The target is a methyltransferase domain protein from Corynebacterium.

Target sequence: MTNQTHDMYHDHDGLHWSGNPNQALIAEIALIPTPEYSATALDIGAGEGADAMYLATHGYTVTALEPSEIASSRITCALTTEELRRHVTVRTEPFETAHLEEYDLVTAFYTPLRNTEETLTKLLGSIKPGGHLIIVHHDDITHMAQRENANVTDFLTPDRLHQIITSRYLDDYEVLTHGEFTRHVTGGMGAGHTIDRVLHIIRRP

Starting minibinder sequence: SYENLSQEDKTFIKITKRKKKRMKQYIEKLLSLIIKLAESSSEEEREDLKAQIEMTLVEMKVLAQFYKQVVKKWLAQ

Predicted complex (target, then binder):
């Protein structure tokens, strides 16, 4: 049994609701058998923690990796029960410098991972045999690239990783999902970006 | 036989079976939550159960919408 808070703070600009996991995560997690024991997850670029807490309520012990001190502090505040605190560990570190274990599930939602061999090796190496990776970006990442002072081609995207997997690593990974995911937004702050690109792979045992 | 299917067809069947199993789990969870809500009297417990029911309904809606997308994509190949 889990108890999840959907509204953990309120500011003058309105409610910031951090309890809604990404729709693409809900859809892709349905492809993974429910874990029976001690399954581990890494959420890369965990933001304010909605996805990490969602995973914790679905049988995972989660490492929430988030370089922003503000965002990671908000995750910590969202861990309002001892059960959540027992199953979610917050690490305020960039992906590039973090020491990673191997995990049963690795997620990266809208995270600016660079398109380098170092990033690729580290990301793929974080997946246990039989484990899963779900990587999602908006269809248009121009704003992210501008924020990162970089070109859109500098990032490891679902489509770029899919090309790499199918060209070099098809003996090691199975592709479950690759393509477009349409988010259904009925209004509010998320109305501007309704199309995502998704890759979900399994590392072969 | 299954062994003679293309890899794409094998993946589609695997995805379909997994989504079916997960939908059954959500239906069972929803029923359990409805019963708990009907039996509860604490305002705090009731609000928590309502939030869990709302999340479960969202999960079921997302799963149904995504399953439709997957079937349509498979039919178009």

Every structure and effect described here is a computed prediction, not a measurement.

Problem: Is the binder with the replacement V62L predicted to bind less well than the starting design, our first baseline?

Solution: Yes, far less well. On the binder's second helix, V62 rests against target Q23 and I26, and L62 meets the same two residues. The contacts alone do not explain the loss, though the longer leucine may fit poorly against this target helix.

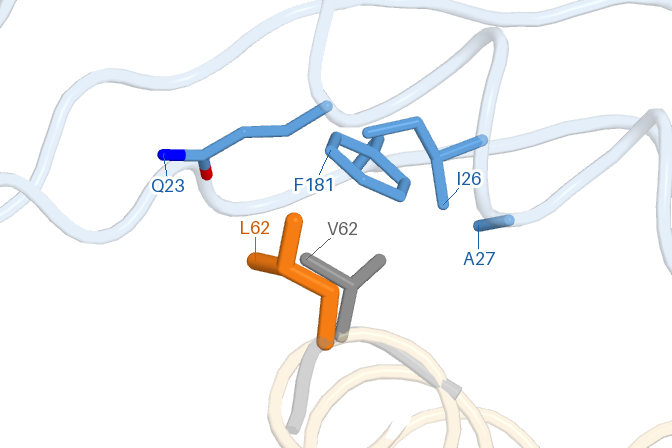
V62L beside target Q23, I26 and A27, with the old side chain gray, the new one orange and the target's residues blue. Only one of the repeated predictions is pictured each time, with dashes for its possible hydrogen bonds; the text goes by what most predictions agree on, which may be fewer bonds.

Problem: Would a candidate carrying R18M and E59V be expected to lose its grip?

Solution: Yes, its predicted grip loosens greatly, and the model cannot place it reliably. In the baseline, R18 on the binder's first helix lies against target L31 and hydrogen-bonds to its backbone. Binder E59 packs against target I26 and Y54 and hydrogen-bonds to Y54 and H58. Methionine and valine cannot supply those bonds, so either replacement could be responsible.

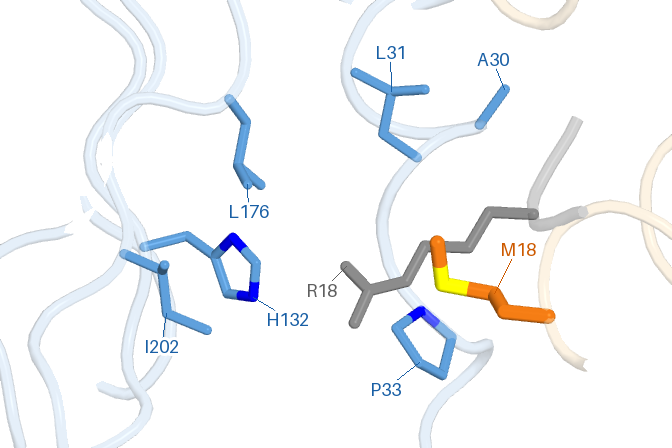
R18M near target A30, L31 and P33.

Problem: Is the predicted effect of V62Q on affinity positive, negative or null?

Solution: Strongly negative. Valine's packing against target Q23 and I26 gives way to a complex with no dependable arrangement. Glutamine is polar and leucine is not, but both are longer than valine, which suggests that this spot needs a compact side chain.

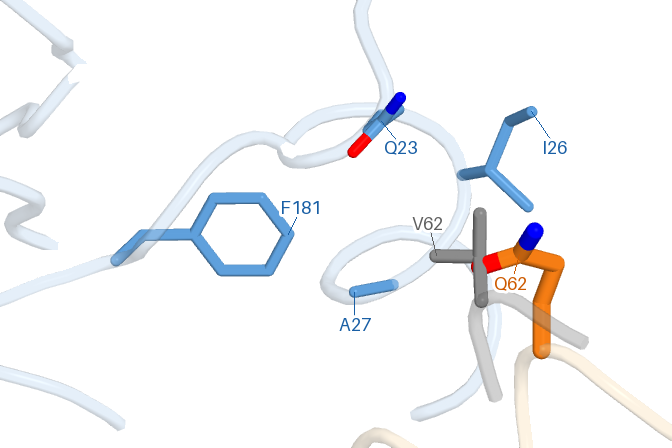
V62Q with target Q23, I26 and A27.

Problem: Do L63R and F66W together weaken or strengthen predicted binding?

Solution: They weaken it sharply, leaving the binder's position uncertain. Binder L63 only grazes target A30, while F66 lies against target A27, E28 and F181. A charge beside the small, nonpolar alanine may be unwelcome, or tryptophan may be too broad, but the pair cannot tell us which.

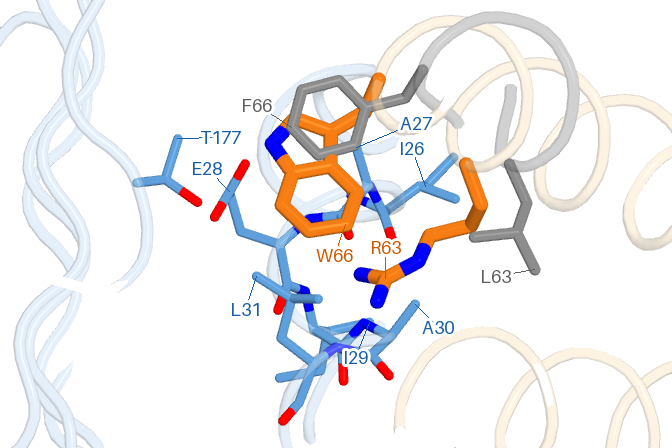
L63R and F66W laid onto the baseline's pose, near target A27, E28 and A30.

Problem: Does the candidate with R22Y and K73A bind less well than the baseline in the model?

Solution: Yes, much less well, and no convincing complex emerges. Binder R22 packs against target A30 and hydrogen-bonds to target T34 and the backbone of I29 and I32, where a helix runs into a loop. Binder K73 merely brushes target H178. Tyrosine cannot match arginine's several hydrogen-bond donors, making R22Y the likelier cause, although it is not tested alone.

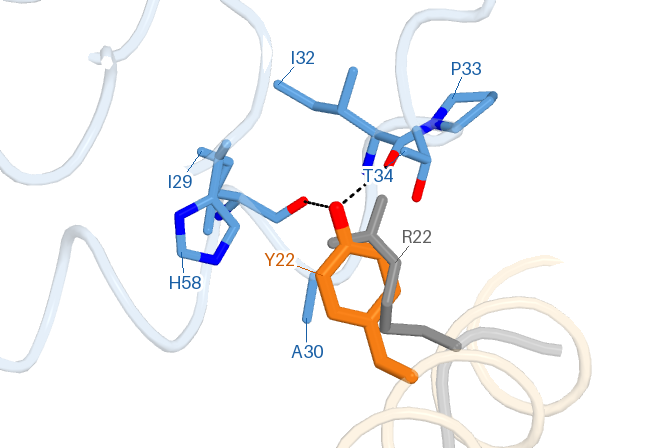
R22Y among target I29, A30, I32 and T34.

Problem: If E59M and V62I were made together, would the predicted grip slip?

Solution: Yes, by a wide margin, with no reliable placement on the target. Methionine cannot reproduce the hydrogen bonds from binder E59 to target Y54 and H58. Isoleucine adds bulk where binder V62 meets target Q23 and I26. Either change plausibly contributes.

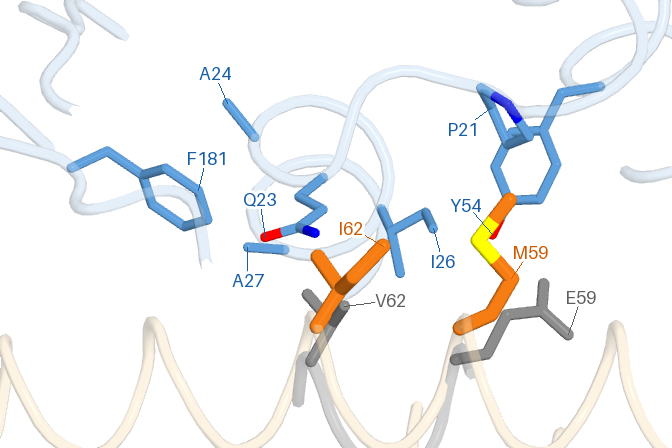
E59M and V62I laid onto the baseline's pose, near target Q23, I26 and Y54.

Problem: Is the computed effect of I15P on affinity positive, negative or null?

Solution: Negative. Binder I15 packs against target L31, which P15 hardly reaches. Binder K19 also loses its hydrogen bond to the backbone of target A27, and F66 leaves target A27 and F181, though L63 gains contact with target A30. Proline offers less nonpolar surface and lacks the backbone NH that a helix uses, so it may disturb both packing and the first helix.

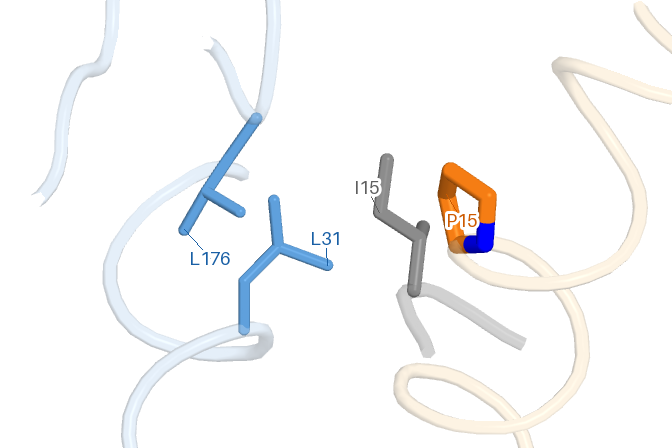
I15P beside target L31 and L176.

Problem: Do Q25M and D48P weaken or strengthen binding in the prediction?

Solution: Neither; predicted binding holds about steady. Binder position 25 skims target T34 as either glutamine or methionine. Binder D48 has no lasting contact, and P48 only just reaches target Y9. Both positions seem too peripheral to matter much, and the baseline stays.

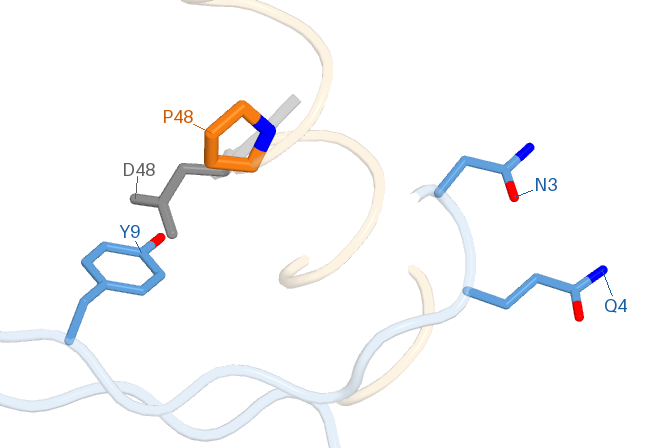
D48P near target N3, Q4 and Y9.

Problem: Is the Q69D candidate expected to bind less well than the baseline?

Solution: No, about as well, and it is not adopted. Binder Q69 lightly touches F181 and T182 on a target strand, while the shorter aspartate makes no stable contact. The binder shifts, with the same gains and losses at K19, L63 and F66 seen for I15P. Those changes alone therefore seem insufficient to explain the proline's penalty.

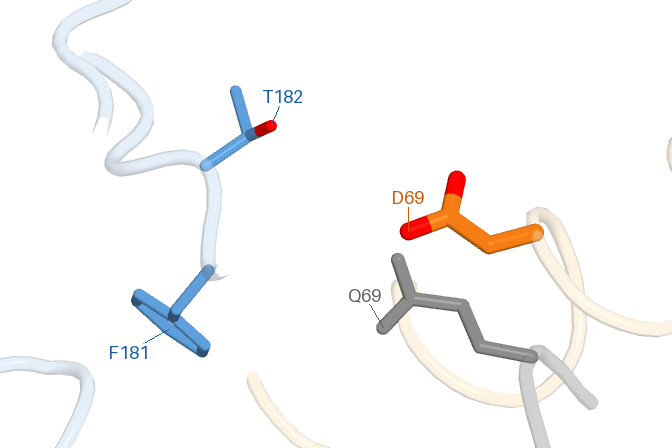
Q69D beside target F181 and T182.

Problem: Would R18F combined with Y26Q cost the binder its modelled grip?

Solution: Yes, the predicted grip is far looser, and the model finds no trustworthy fit. Phenylalanine cannot make the hydrogen bond from binder R18 to the backbone of target L31. Binder Y26 has only glancing contact with target Y54 and H58. Suspicion falls on losing the arginine, but both candidates that replace it carry a second change.

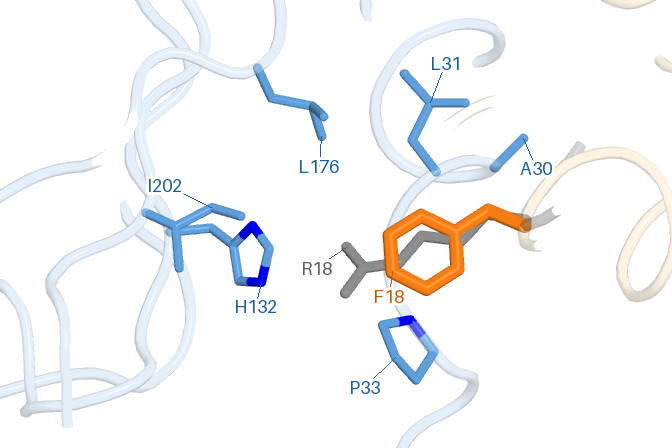
R18F near target A30, L31 and P33.

Problem: Is the effect of K73Q on predicted affinity positive, negative or null?

Solution: Positive. Near the end of the binder's second helix, K73 scarcely touches target H178, whereas Q73 hydrogen-bonds to the backbone of target E180. Binder Q69 also settles against target F181. Glutamine's amide can both donate and accept hydrogen bonds, which probably suits the exposed backbone of this strand. K73Q is carried into the new baseline.

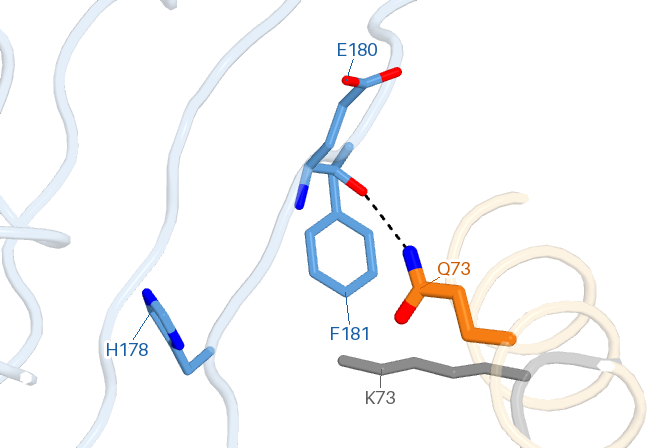
K73Q with target H178, E180 and F181.

Problem: Does pairing V62I with L63F weaken or strengthen computed binding?

Solution: It weakens it greatly. Binder I62 still meets target Q23 and I26, and F63 presses on target A30, which leucine only grazed. However, the binder shifts, and its first helix loses the packing of T11 on target L176, the packing of I15 on target L31, and the bond from R18 to that leucine's backbone. Extra bulk on one helix may lever the other away, though neither replacement is isolated.

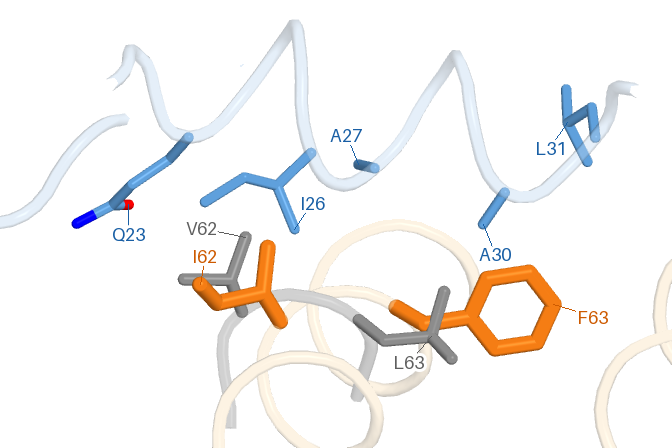
V62I and L63F facing target Q23, I26, A27 and A30.

Problem: With Q65K and Q69N, is the candidate predicted to bind less well than the baseline?

Solution: Yes, less well. Binder Q65 only brushes target Q23 and H184, while K65 packs against H184 and hydrogen-bonds to it. Yet N69 gives up Q69's packing on target F181 and T182 and its bond to the T182 backbone, and binder Q73 loses its bond to target E180. Asparagine may be too short to maintain the strand contacts in this baseline, although the lysine could share the blame.

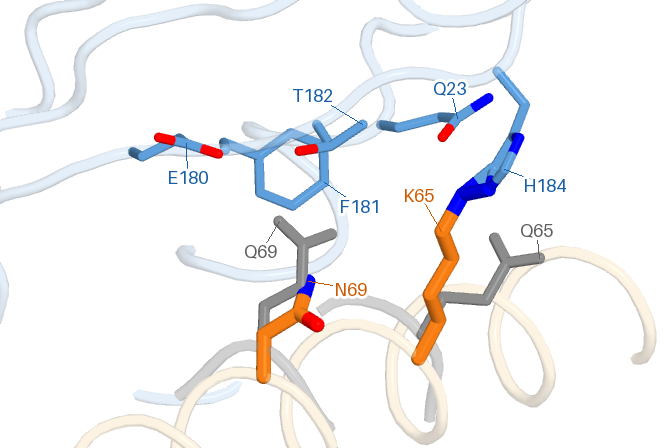
Q65K and Q69N near target F181, T182 and H184.

Problem: If V58Y and F66R were introduced, would the binder be expected to lose grip?

Solution: No, its predicted grip tightens. Binder V58 has no consistent contact, but the longer Y58 packs against target I26 and hydrogen-bonds to target Q23. At binder position 66, arginine gives up phenylalanine's contacts with target Q23 and A24, keeps those with A27 and F181, and adds a bond to the E180 backbone. Binder Q69 trades its packing on the strand for further hydrogen bonds, to the backbone of target E180 and to T182.

Both new side chains combine a packing surface with a polar tip, which may suit this mixed patch. The credit cannot be divided, and both join K73Q in the baseline.

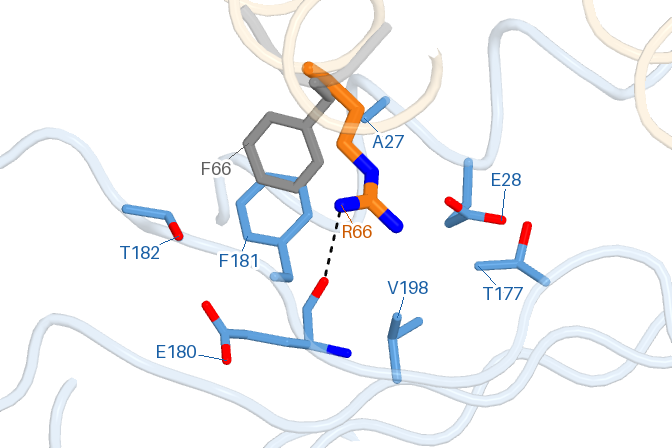
F66R beside target A27, E180 and F181.

Problem: Is the modelled effect of K17E plus Q65D on affinity positive, negative or null?

Solution: Roughly null. Binder position 17 stays clear of the target with either charge, and D65 rests on target H184 as glutamine does. Binder Q69 swaps two hydrogen bonds for packing on target T182, and M55 picks up target M8. These exchanges may balance out, and the baseline is unchanged.

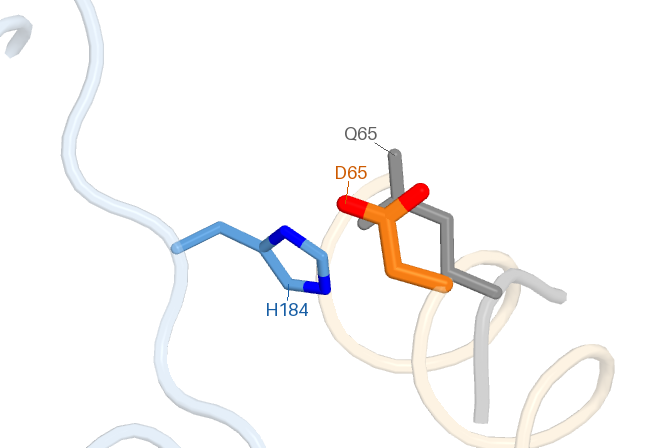
Q65D next to target H184.

Problem: Does D48S weaken or strengthen predicted binding?

Solution: Neither to any clear degree. Aspartate and serine both lack a persistent target contact at this binder position, so the charge probably matters little. The replacement is not kept.

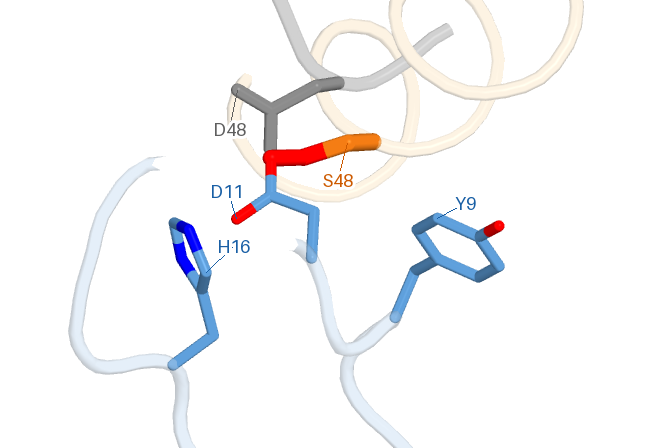
D48S near target Y9, D11 and H16.

The best design overall carries V58Y, F66R and K73Q. It is predicted to bind far better than the start, with a confidently modelled interface.

Final sequence: SYENLSQEDKTFIKITKRKKKRMKQYIEKLLSLIIKLAESSSEEEREDLKAQIEMTLYEMKVLAQRYKQVVKQWLAQ

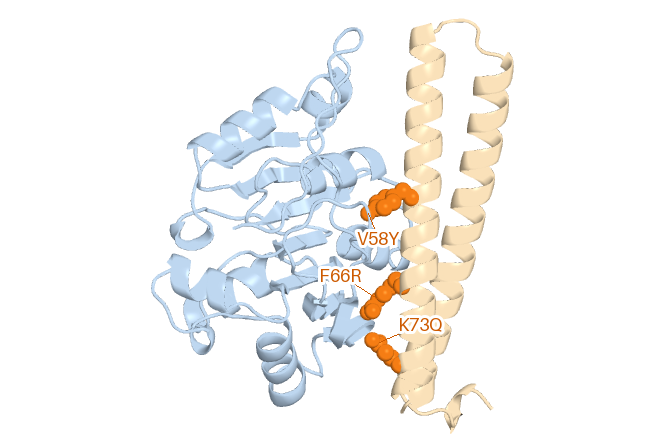
The final complex, with the target pale blue, the binder pale orange and the side chains that differ from the start as orange spheres.

The predictions favor a binder whose first helix covers target L31 and L176 with side chains such as I15, pairs K14 with target E174, and keeps R18 and R22 as donors to the target backbone from I29 to I32. On the second helix, they favor E59 for hydrogen bonding to target Y54 and H58, a compact V62 against target Q23 and I26, and L63 beside target A30. The cases for R18, R22, E59 and L63 rest on contacts and paired replacements.

The predicted gains come from side chains with reach and polar ends. Binder Y58 extends to target Q23 and I26, while R66 and Q69 engage the target strand from E180 to T182. Glutamine is also favored at binder position 73, although its hydrogen bond is not among the final design's steady contacts. Binder positions 17, 25 and 48 appear tolerant, and 65 accepts aspartate. The predictions argue against enlarging V62, putting proline at 15, or trading the hydrogen-bonding side chains at 18, 22 and 59 for largely nonpolar ones.